# A Nanobody on a Helical Face: A Case Study in Molecular Recognition

## The starting complex

The target is a DUF4806 domain-containing protein from Calyptratae, a group of flies; the chain studied may be only one domain of it. The binder is a nanobody, a single antibody domain that meets its partner mainly through three loops, CDR1, CDR2 and CDR3. Both chains are numbered sequentially from their first residue, so the nanobody numbers do not follow an antibody scheme.

Target sequence: MKSGVICLLQKRLLQRVGGKDVTCFIKMAIKTVISDELAVNLTWRGTSEKPSIQQFSIINLIADLSHLNYKTASVFDINRVCQQHFLHAKNRVNRKLKTVNH

Starting nanobody sequence: QVQLQESGGGLVQPGGSLRLSCAASGRTYSTNPMGWFRQAPGKGREFVASIRWYTGSTDYTDSVKGRFTISRDNAKNTMYLQMNNLKPEDTATYYCARLRPFKDLRDVNSADHWGQGTQVTVSS

The predicted pose of the binder on its target:
């Protein structure tokens, strides 16, 4: 299994993800490759119960594209957006369930 | 595990050139950013250059801009540093490093793997 290699099609897909700023780009890029339901089981930095998304090579592509397309974005802001995305994954899943019930 | 091995260091006169290589051992490509750092005697390791795998974006410390070129051959799993117009102040041990993509790549703490180092000495 070649889990560390990103195929050309995945790169082209993520290159088409837009956003007015790095925050919008990161949220959309991660959602393109990781469902909210899967994101509930991941963390940004890892815990004993949940693995870190940073161990997956697709995240290297997202990082490289972030720095290419948003040159003024700080390392701090990028990490904050990524961490919040995974911290709030359960809230996003719960909102989907509420919408179905209405 | 990823292991990194530098080569290409040596003794050279001012104005000369050297090309450093960093071979990563292993069957799986690392798609992490890679970089070169250097350490002169009595000093800490300092950033020289970095390259990102997917975009090829490069960065250089100011004192080497226009003289050094970082490059990467993905097929050989090898990174290079072409050093031209070498000066005595470039004398140092040069280390290749694999870098964490969500850290400041200029920071030594971004590296999660280091090579053993190769000596570059610029002297008349």
């Amino acid at each position: 299994m070649k889990s560390g290699v990103i195929c050309l099609l995945q790169k082209r897909l993520l290159q088409r993800v837009g956003g007015k700023d790095v925050t919008c780009f990161i949220k959309m890029a991660i959602k393109t490759v990781i469902s909210d339901e899967l994101a509930v089981n991941l963390t940004w930095r890892g815990t004993s119960e949940k693995p870190s998304i940073q161990q997956f090579s697709i995240i290297n592509l997202i990082a490289d594209l972030s720095h290419l397309n948003y040159k003024t974005a700080s390392v701090f802001d990028i990490n904050r957006v990524c961490q919040q995305h995974f911290l709030h994954a359960k809230n996003r899943v719960n909102r989907k369930l509420k919408t179905v019930n209405h | 595990q990823v292991q990194l091995q530098e080569s290409g260091g040596g003794l050279v006169q001012p104005g000369g050139s050297l090309r450093l290589s960093c071979a990563a051992s292993g069957r799986t490509y690392s798609t992490n950013p890679m970089g070169w750092f250097r350490q002169a005697p009595g000093k800490g390791r300092e950033f020289v250059a970095s390259i990102r795998w997917y975009t090829g974006s490069t960065d250089y410390t100011d004192s080497v801009k226009g003289r050094f070129t970082i490059s990467r051959d993905n097929a050989k799993n090898t990174m290079y540093l072409q050093m031209n117009n070498l000066k005595p102040e470039d004398t140092a041990t040069y280390y290749c490093a694999r870098l964490r993509p969500f850290k400041d790549l200029r920071d030594v703490n971004s590296a999660d793997h280091w090579g053993q180092g190769t000596q570059v000495t610029v002297s008349s």

Every structure and every binding outcome below was computed, not measured in a laboratory, and should be read as a prediction.

In the starting model, the nanobody lay across a largely helical surface of the target. CDR2 supplied the centre. Its R52 formed a salt bridge with the target's D64 and packed against D64 and H67, while Y54 lay on I6, N60, L61 and D64. The backbone of Y54 also hydrogen-bonded to K11 and D64, and that of W53 to D64. T55 packed against D64 and L68. On one side, T31 of CDR1 hydrogen-bonded to the target's N60. On the other, F102 of CDR3 sat among W44, I59, A63 and I78, its backbone hydrogen-bonded to N79, and P101 rested on N60.

## CDR2 and CDR3 across the helices

The first step joined R52→K + Y54→M + F102→W. The combination was far less likely to bind, by the model, and the starting design remained the running best. R52, Y54 and F102 had all been in direct contact with the target, and no dependable placement emerged for their replacements. Lysine keeps the positive charge of arginine, so loss of charge cannot be the explanation. Methionine removes an aromatic ring and tryptophan adds bulk, but the step cannot show which substitution did the harm.

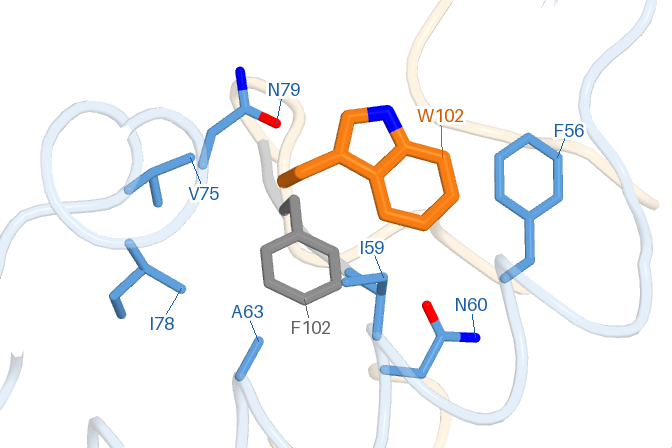
F102→W in close-up, with the old side chain gray, the new one orange and the target's F56, I59, N60, A63, V75, I78 and N79 blue. In every panel, a dashed line is a polar contact in that particular model; the discussion ignores those that don't recur across predictions.

The second step combined S57→Q + F102→Q + K103→Q. It was expected to enhance affinity, and the triple variant became the running best. S57 had made only slight contact with the target's L68, whereas Q57 hydrogen-bonded through its side chain to the backbone of H67. Q102 gave up F102's packing on I59, A63 and I78, but stayed against W44, added Q54 and N79, and kept the backbone hydrogen bond to N79. Residue 103 stayed at the margin near V75 throughout. T55 gained packing on L65, and P101 lost its contact with N60. The new polar contact of Q57 may have helped, though the three substitutions were not separated.

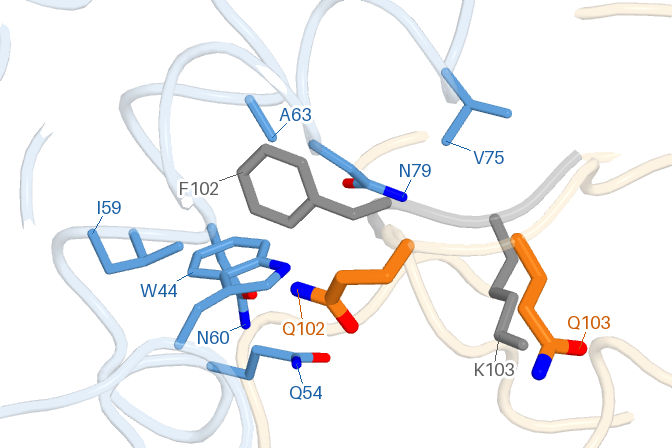
F102→Q and K103→Q beside the target's W44, Q54, I59, N60, A63, V75 and N79.

## Position 54 in CDR2

The third step made one substitution, Y54→R. Computed binding went down sharply, and the running best was kept. Y54 had packed on the target's N60, L61 and D64, with its backbone hydrogen-bonded to K11 and D64. With arginine there, the model gave no trustworthy arrangement to compare. A likely reason is the loss of the aromatic ring; a positive charge near D64 did not make up for it in the prediction.

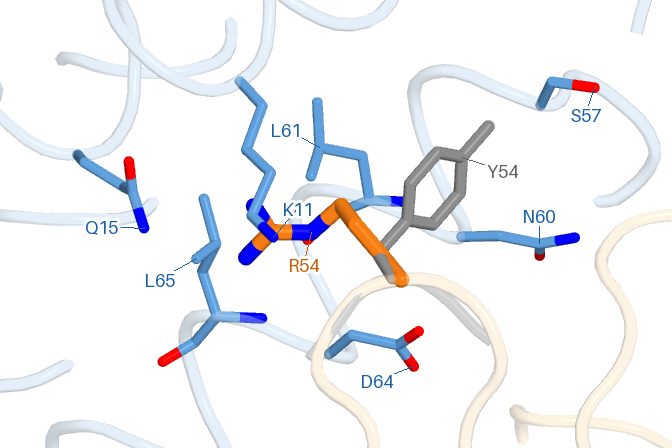
Y54→R, laid onto the earlier design's pose, with the target's K11, Q15, S57, N60, L61, D64 and L65.

## CDR1 at the edge

The fourth step was T31→D. This single substitution was more likely to bind, by the model, and was carried forward as the running best. T31 had hydrogen-bonded to the target's N60 alone; D31 hydrogen-bonded to both S57 and N60 and packed against both. Its charged, strongly polar side chain plausibly suits these two polar, uncharged neighbours. Y54 also regained packing on I6.

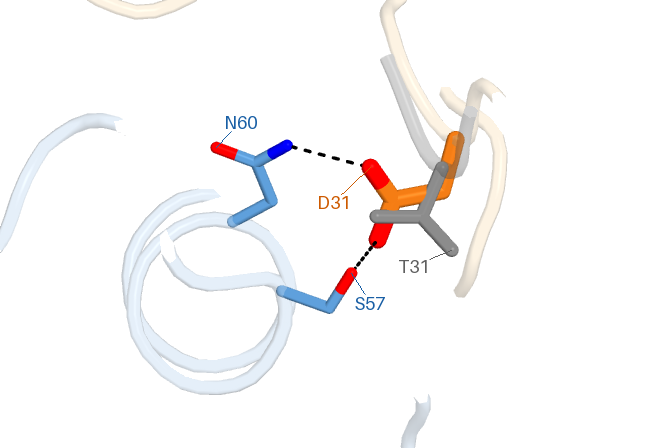
T31→D facing the target's S57 and N60.

The fifth step, T28→S, changed another CDR1 residue. Predicted affinity was essentially unchanged, so the running best was left as it was. Neither threonine nor serine had a lasting contact with the target at position 28. The substitution was also mild, trading one small hydroxyl-bearing side chain for another, which fits the flat result.

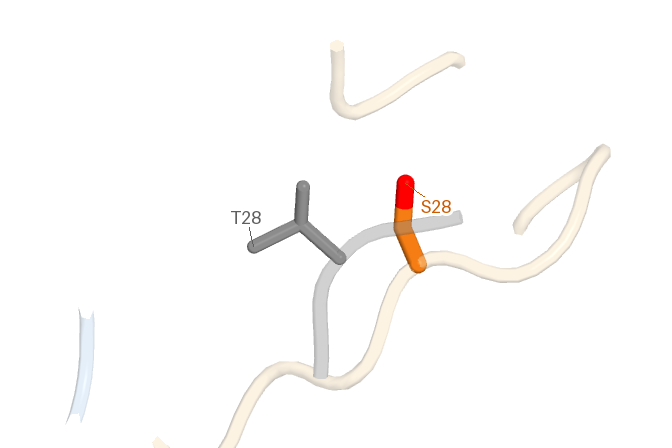
T28→S, where no target residue lies close enough to be drawn.

## The CDR2 ridge: positions 53 and 55

The sixth step, W53→R, exchanged an aromatic side chain for a charged one. It was expected to reduce affinity, and the running best did not change. The backbone hydrogen bond from residue 53 to the target's D64 survived. Elsewhere, R52 gained a hydrogen bond to H67 and Q102 one to N60, while D31 lost its packing on N60 and Q102 its packing on N79. These mixed gains and losses do not explain the decline.

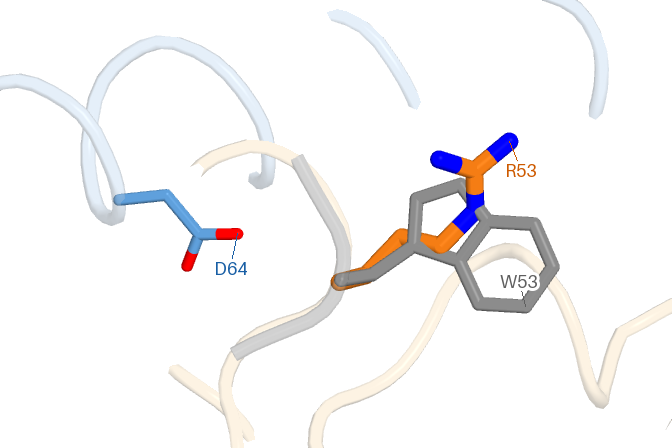
W53→R near the target's D64.

The seventh step turned to the neighbouring residue with T55→I. The variant was far less likely to bind, by the model, and was not adopted. T55 had packed on the target's D64, L65 and L68, and the position of I55 could not be predicted with any assurance. Isoleucine is bulkier than threonine and lacks its hydroxyl group, so a tight, partly polar setting may have suited it poorly, even with two leucines nearby.

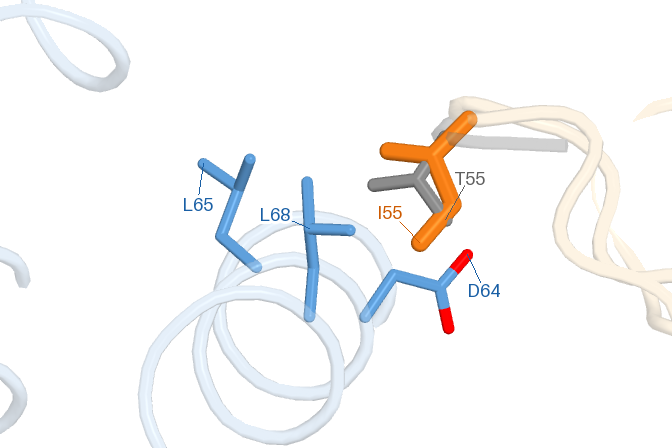
T55→I against the target's D64, L65 and L68.

The eighth step paired Y29→T + T55→P. Computed binding fell steeply, leaving the running best in place. Y29 had no settled contact with the target, while T55 held its place on D64, L65 and L68; neither new residue could be placed reliably. Proline is not larger than threonine, so bulk is no explanation here, but it is stiffer and has no hydroxyl. That may have mattered, although Y29→T was not tested apart from it.

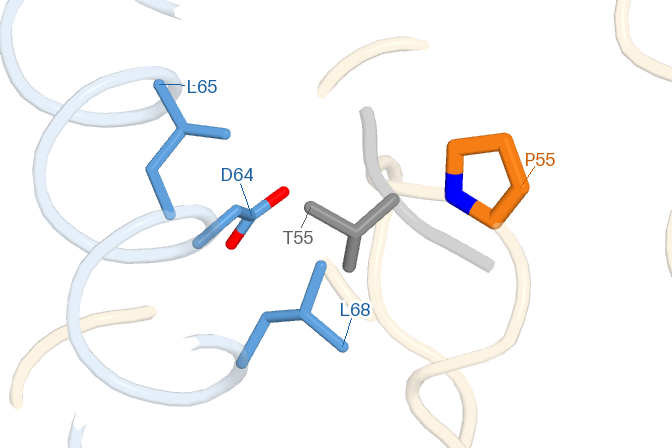
T55→P, laid onto the earlier design's pose, with the target's D64, L65 and L68.

The ninth step brought together Y54→W + T55→Y + D104→L. The trio was expected to reduce affinity greatly, and the running best held. Y54 had covered the target's I6, N60, L61 and D64, T55 had packed on D64, L65 and L68, and D104 had only brushed V75. None of the replacements had a pose worth interpreting. Both CDR2 substitutions added bulk at a close contact, a possible cause, but their effects cannot be divided.

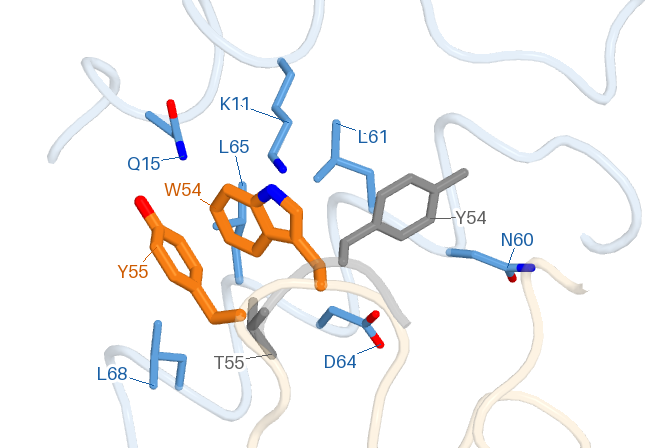
Y54→W and T55→Y, laid onto the earlier design's pose, with the target's K11, Q15, N60, L61, D64, L65 and L68.

The tenth step combined Y29→E + T55→R. By the model, this pair was much less likely to bind, and it was set aside. Again, residue 29 had no lasting contact to lose, while T55 had its three-residue packing site on the target. Arginine could in principle attract D64, yet no reliable pose appeared; its length may have been a poor match for the space threonine filled. The part played by Y29→E remains open.

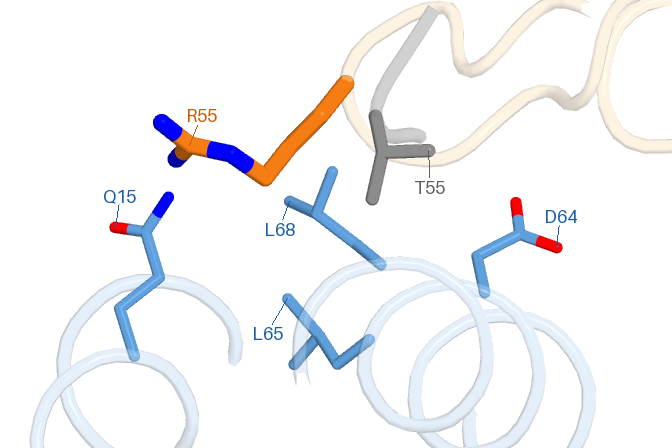
T55→R, laid onto the earlier design's pose, with the target's Q15, D64, L65 and L68.

The eleventh step tested T55→E alone. Computed binding dropped heavily, and the running best stood. Threonine's packing on D64, L65 and L68 gave way to an uncertain placement. Glutamate is larger than threonine and brings a negative charge towards the target's own negative D64, so crowding and repulsion are both plausible.

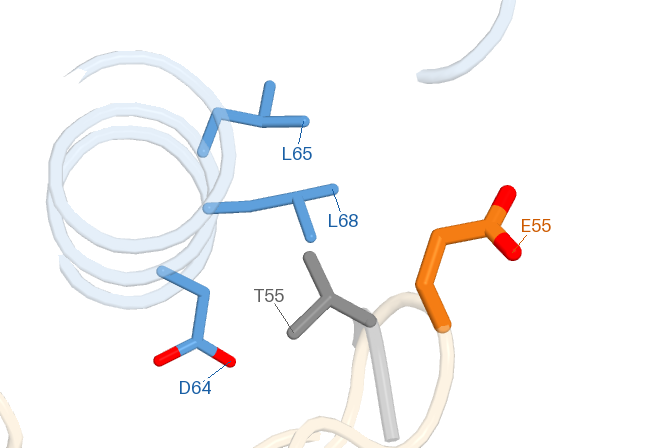
T55→E beside the target's D64, L65 and L68.

## CDR2 and CDR3 together

The twelfth step joined Y54→L + Q102→L. The double variant was expected to reduce affinity by a wide margin, so the running best was retained. Y54 had packed on the target's I6, N60, L61 and D64. Q102 had lain on W44, Q54 and N79, with a backbone hydrogen bond to N79. Neither leucine was placed with confidence. Leucine is greasy but has neither tyrosine's ring nor glutamine's polar group; which loss counted more cannot be told.

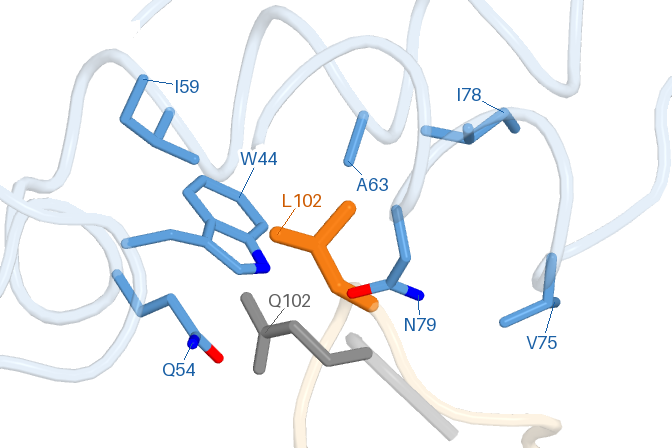
Q102→L near the target's W44, Q54, I59, A63, V75, I78 and N79.

The thirteenth step was T55→K, made alone. It was far less likely to bind, by the model, and the running best was unaltered. T55's contacts with D64, L65 and L68 had no dependable counterpart in the lysine variant. Lysine's charge is opposite to that of D64, so repulsion from that residue is an unlikely cause; its greater length is a better candidate.

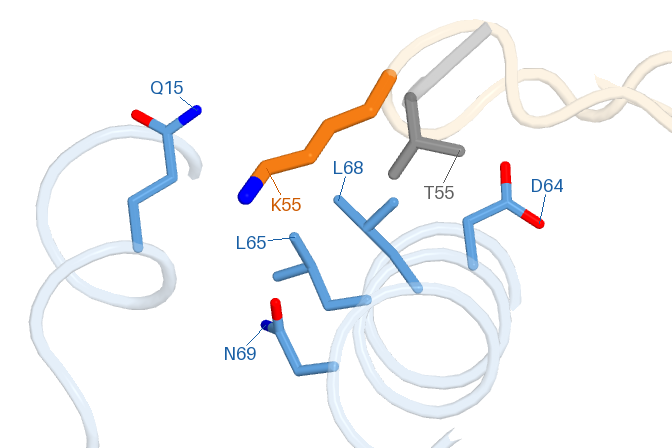
T55→K, laid onto the earlier design's pose, with the target's Q15, D64, L65, L68 and N69.

The fourteenth step paired R52→N + Y54→L. Computed binding went down by a large amount, and the pair was dropped. R52 had packed on the target's D64 and H67 and formed a salt bridge with D64; uncharged asparagine cannot form that bridge. Leucine again removed the aromatic ring from position 54. Either change could have contributed to the loss of a clear pose.

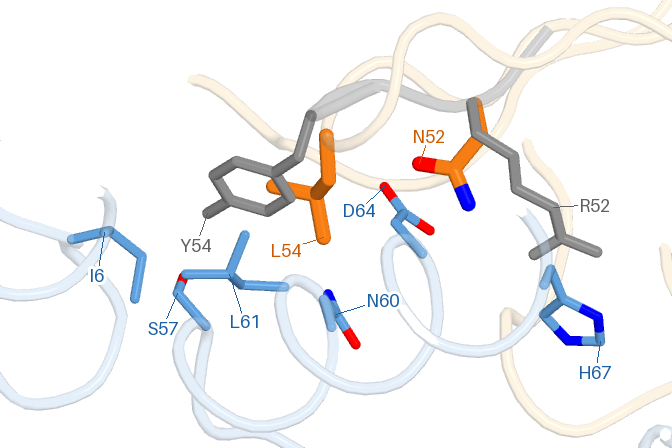
R52→N and Y54→L, laid onto the earlier design's pose, with the target's I6, S57, N60, L61, D64 and H67.

The fifteenth step combined W53→Y + L99→Y. It was expected to enhance affinity, and the pair entered the running best. Y53 kept the backbone hydrogen bond to the target's D64, and residue 99 had no steady contact before or after. Around them, N32 gained a hydrogen bond to N60, R52 one to H67, and P101 packing on Q54, while Q102 lost its packing on N79. The added hydrogen bonds may have contributed, but the credit cannot be assigned to either tyrosine.

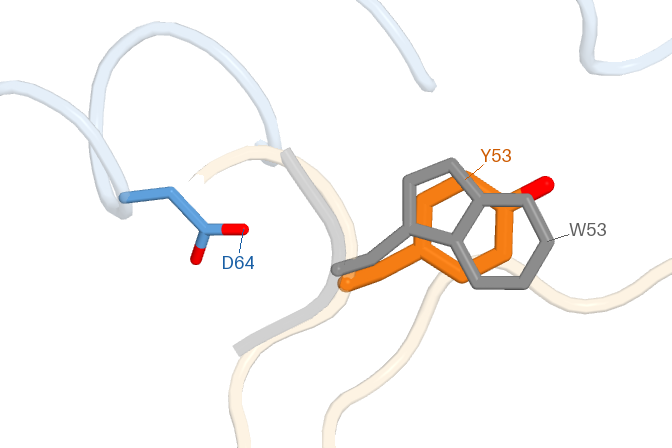
W53→Y near the target's D64.

The sixteenth step paired Q57→L + Q102→L. Computed binding declined, and the running best was unchanged. L57 still packed on the target's H67 and L68 but lost the side-chain hydrogen bonds to their backbones. L102 kept its backbone hydrogen bond to N79 and packed on W44, I59 and N79, but lost the side-chain hydrogen bonds to N60 and the backbone of Q54. Y54 gained a backbone hydrogen bond to K11, while P101 lost its packing on Q54 and Q55. The loss of polar contacts offers a reasonable explanation, with the two leucines' shares unresolved.

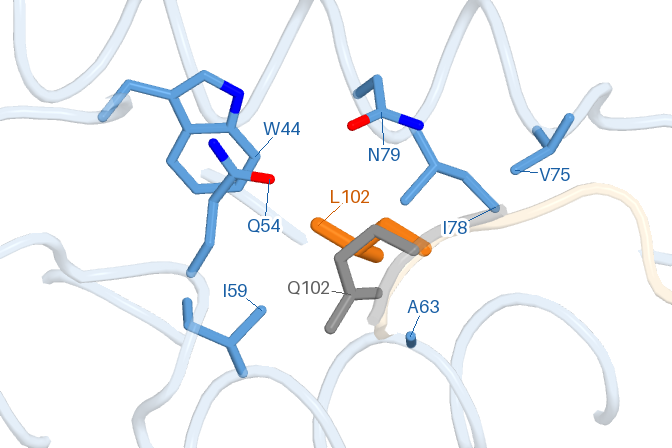
Q102→L with the target's W44, Q54, I59, A63, V75, I78 and N79.

## The final complex

The overall best was the design reached at the fifteenth step, carrying T31→D, W53→Y, S57→Q, L99→Y, F102→Q and K103→Q. By the model, it was far more likely to bind than the starting design, and its interface was predicted with confidence.

Final nanobody sequence: QVQLQESGGGLVQPGGSLRLSCAASGRTYSDNPMGWFRQAPGKGREFVASIRYYTGQTDYTDSVKGRFTISRDNAKNTMYLQMNNLKPEDTATYYCARYRPQQDLRDVNSADHWGQGTQVTVSS

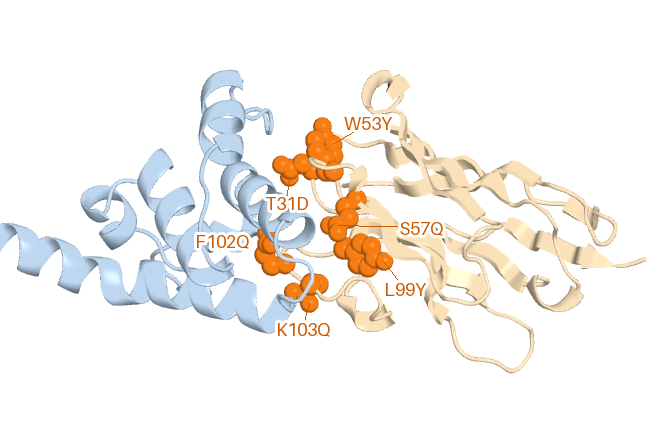
The whole final complex, with the target pale blue, the nanobody pale orange and the side chains that differ from the start shown as orange spheres.

## What this target wants from a binder

The predictions favor a CDR2 centred on the target's D64. Position 54 calls for tyrosine, packed on I6, N60, L61 and D64. Arginine failed there alone, while methionine, leucine and tryptophan failed only in company. Position 55 calls for threonine: isoleucine, glutamate and lysine each cost heavily alone, and proline, tyrosine and arginine did so in combinations. Bulk is best avoided there, though proline shows that small size is not enough. Arginine is the sensible choice at position 52 for its salt bridge with D64, although its replacements were never tested alone.

Around that centre, polar side chains fit well. Aspartate at position 31 has the clearest support, reaching S57 and N60. Glutamine at 57 and 102 can hydrogen-bond to the target's helices, and leucine at both together was predicted to weaken binding; the separate value of each glutamine is unproven. At position 53, arginine is best avoided and tyrosine is acceptable, though its own benefit was not isolated. Position 28, without a target contact, tolerated a small change and offers little leverage.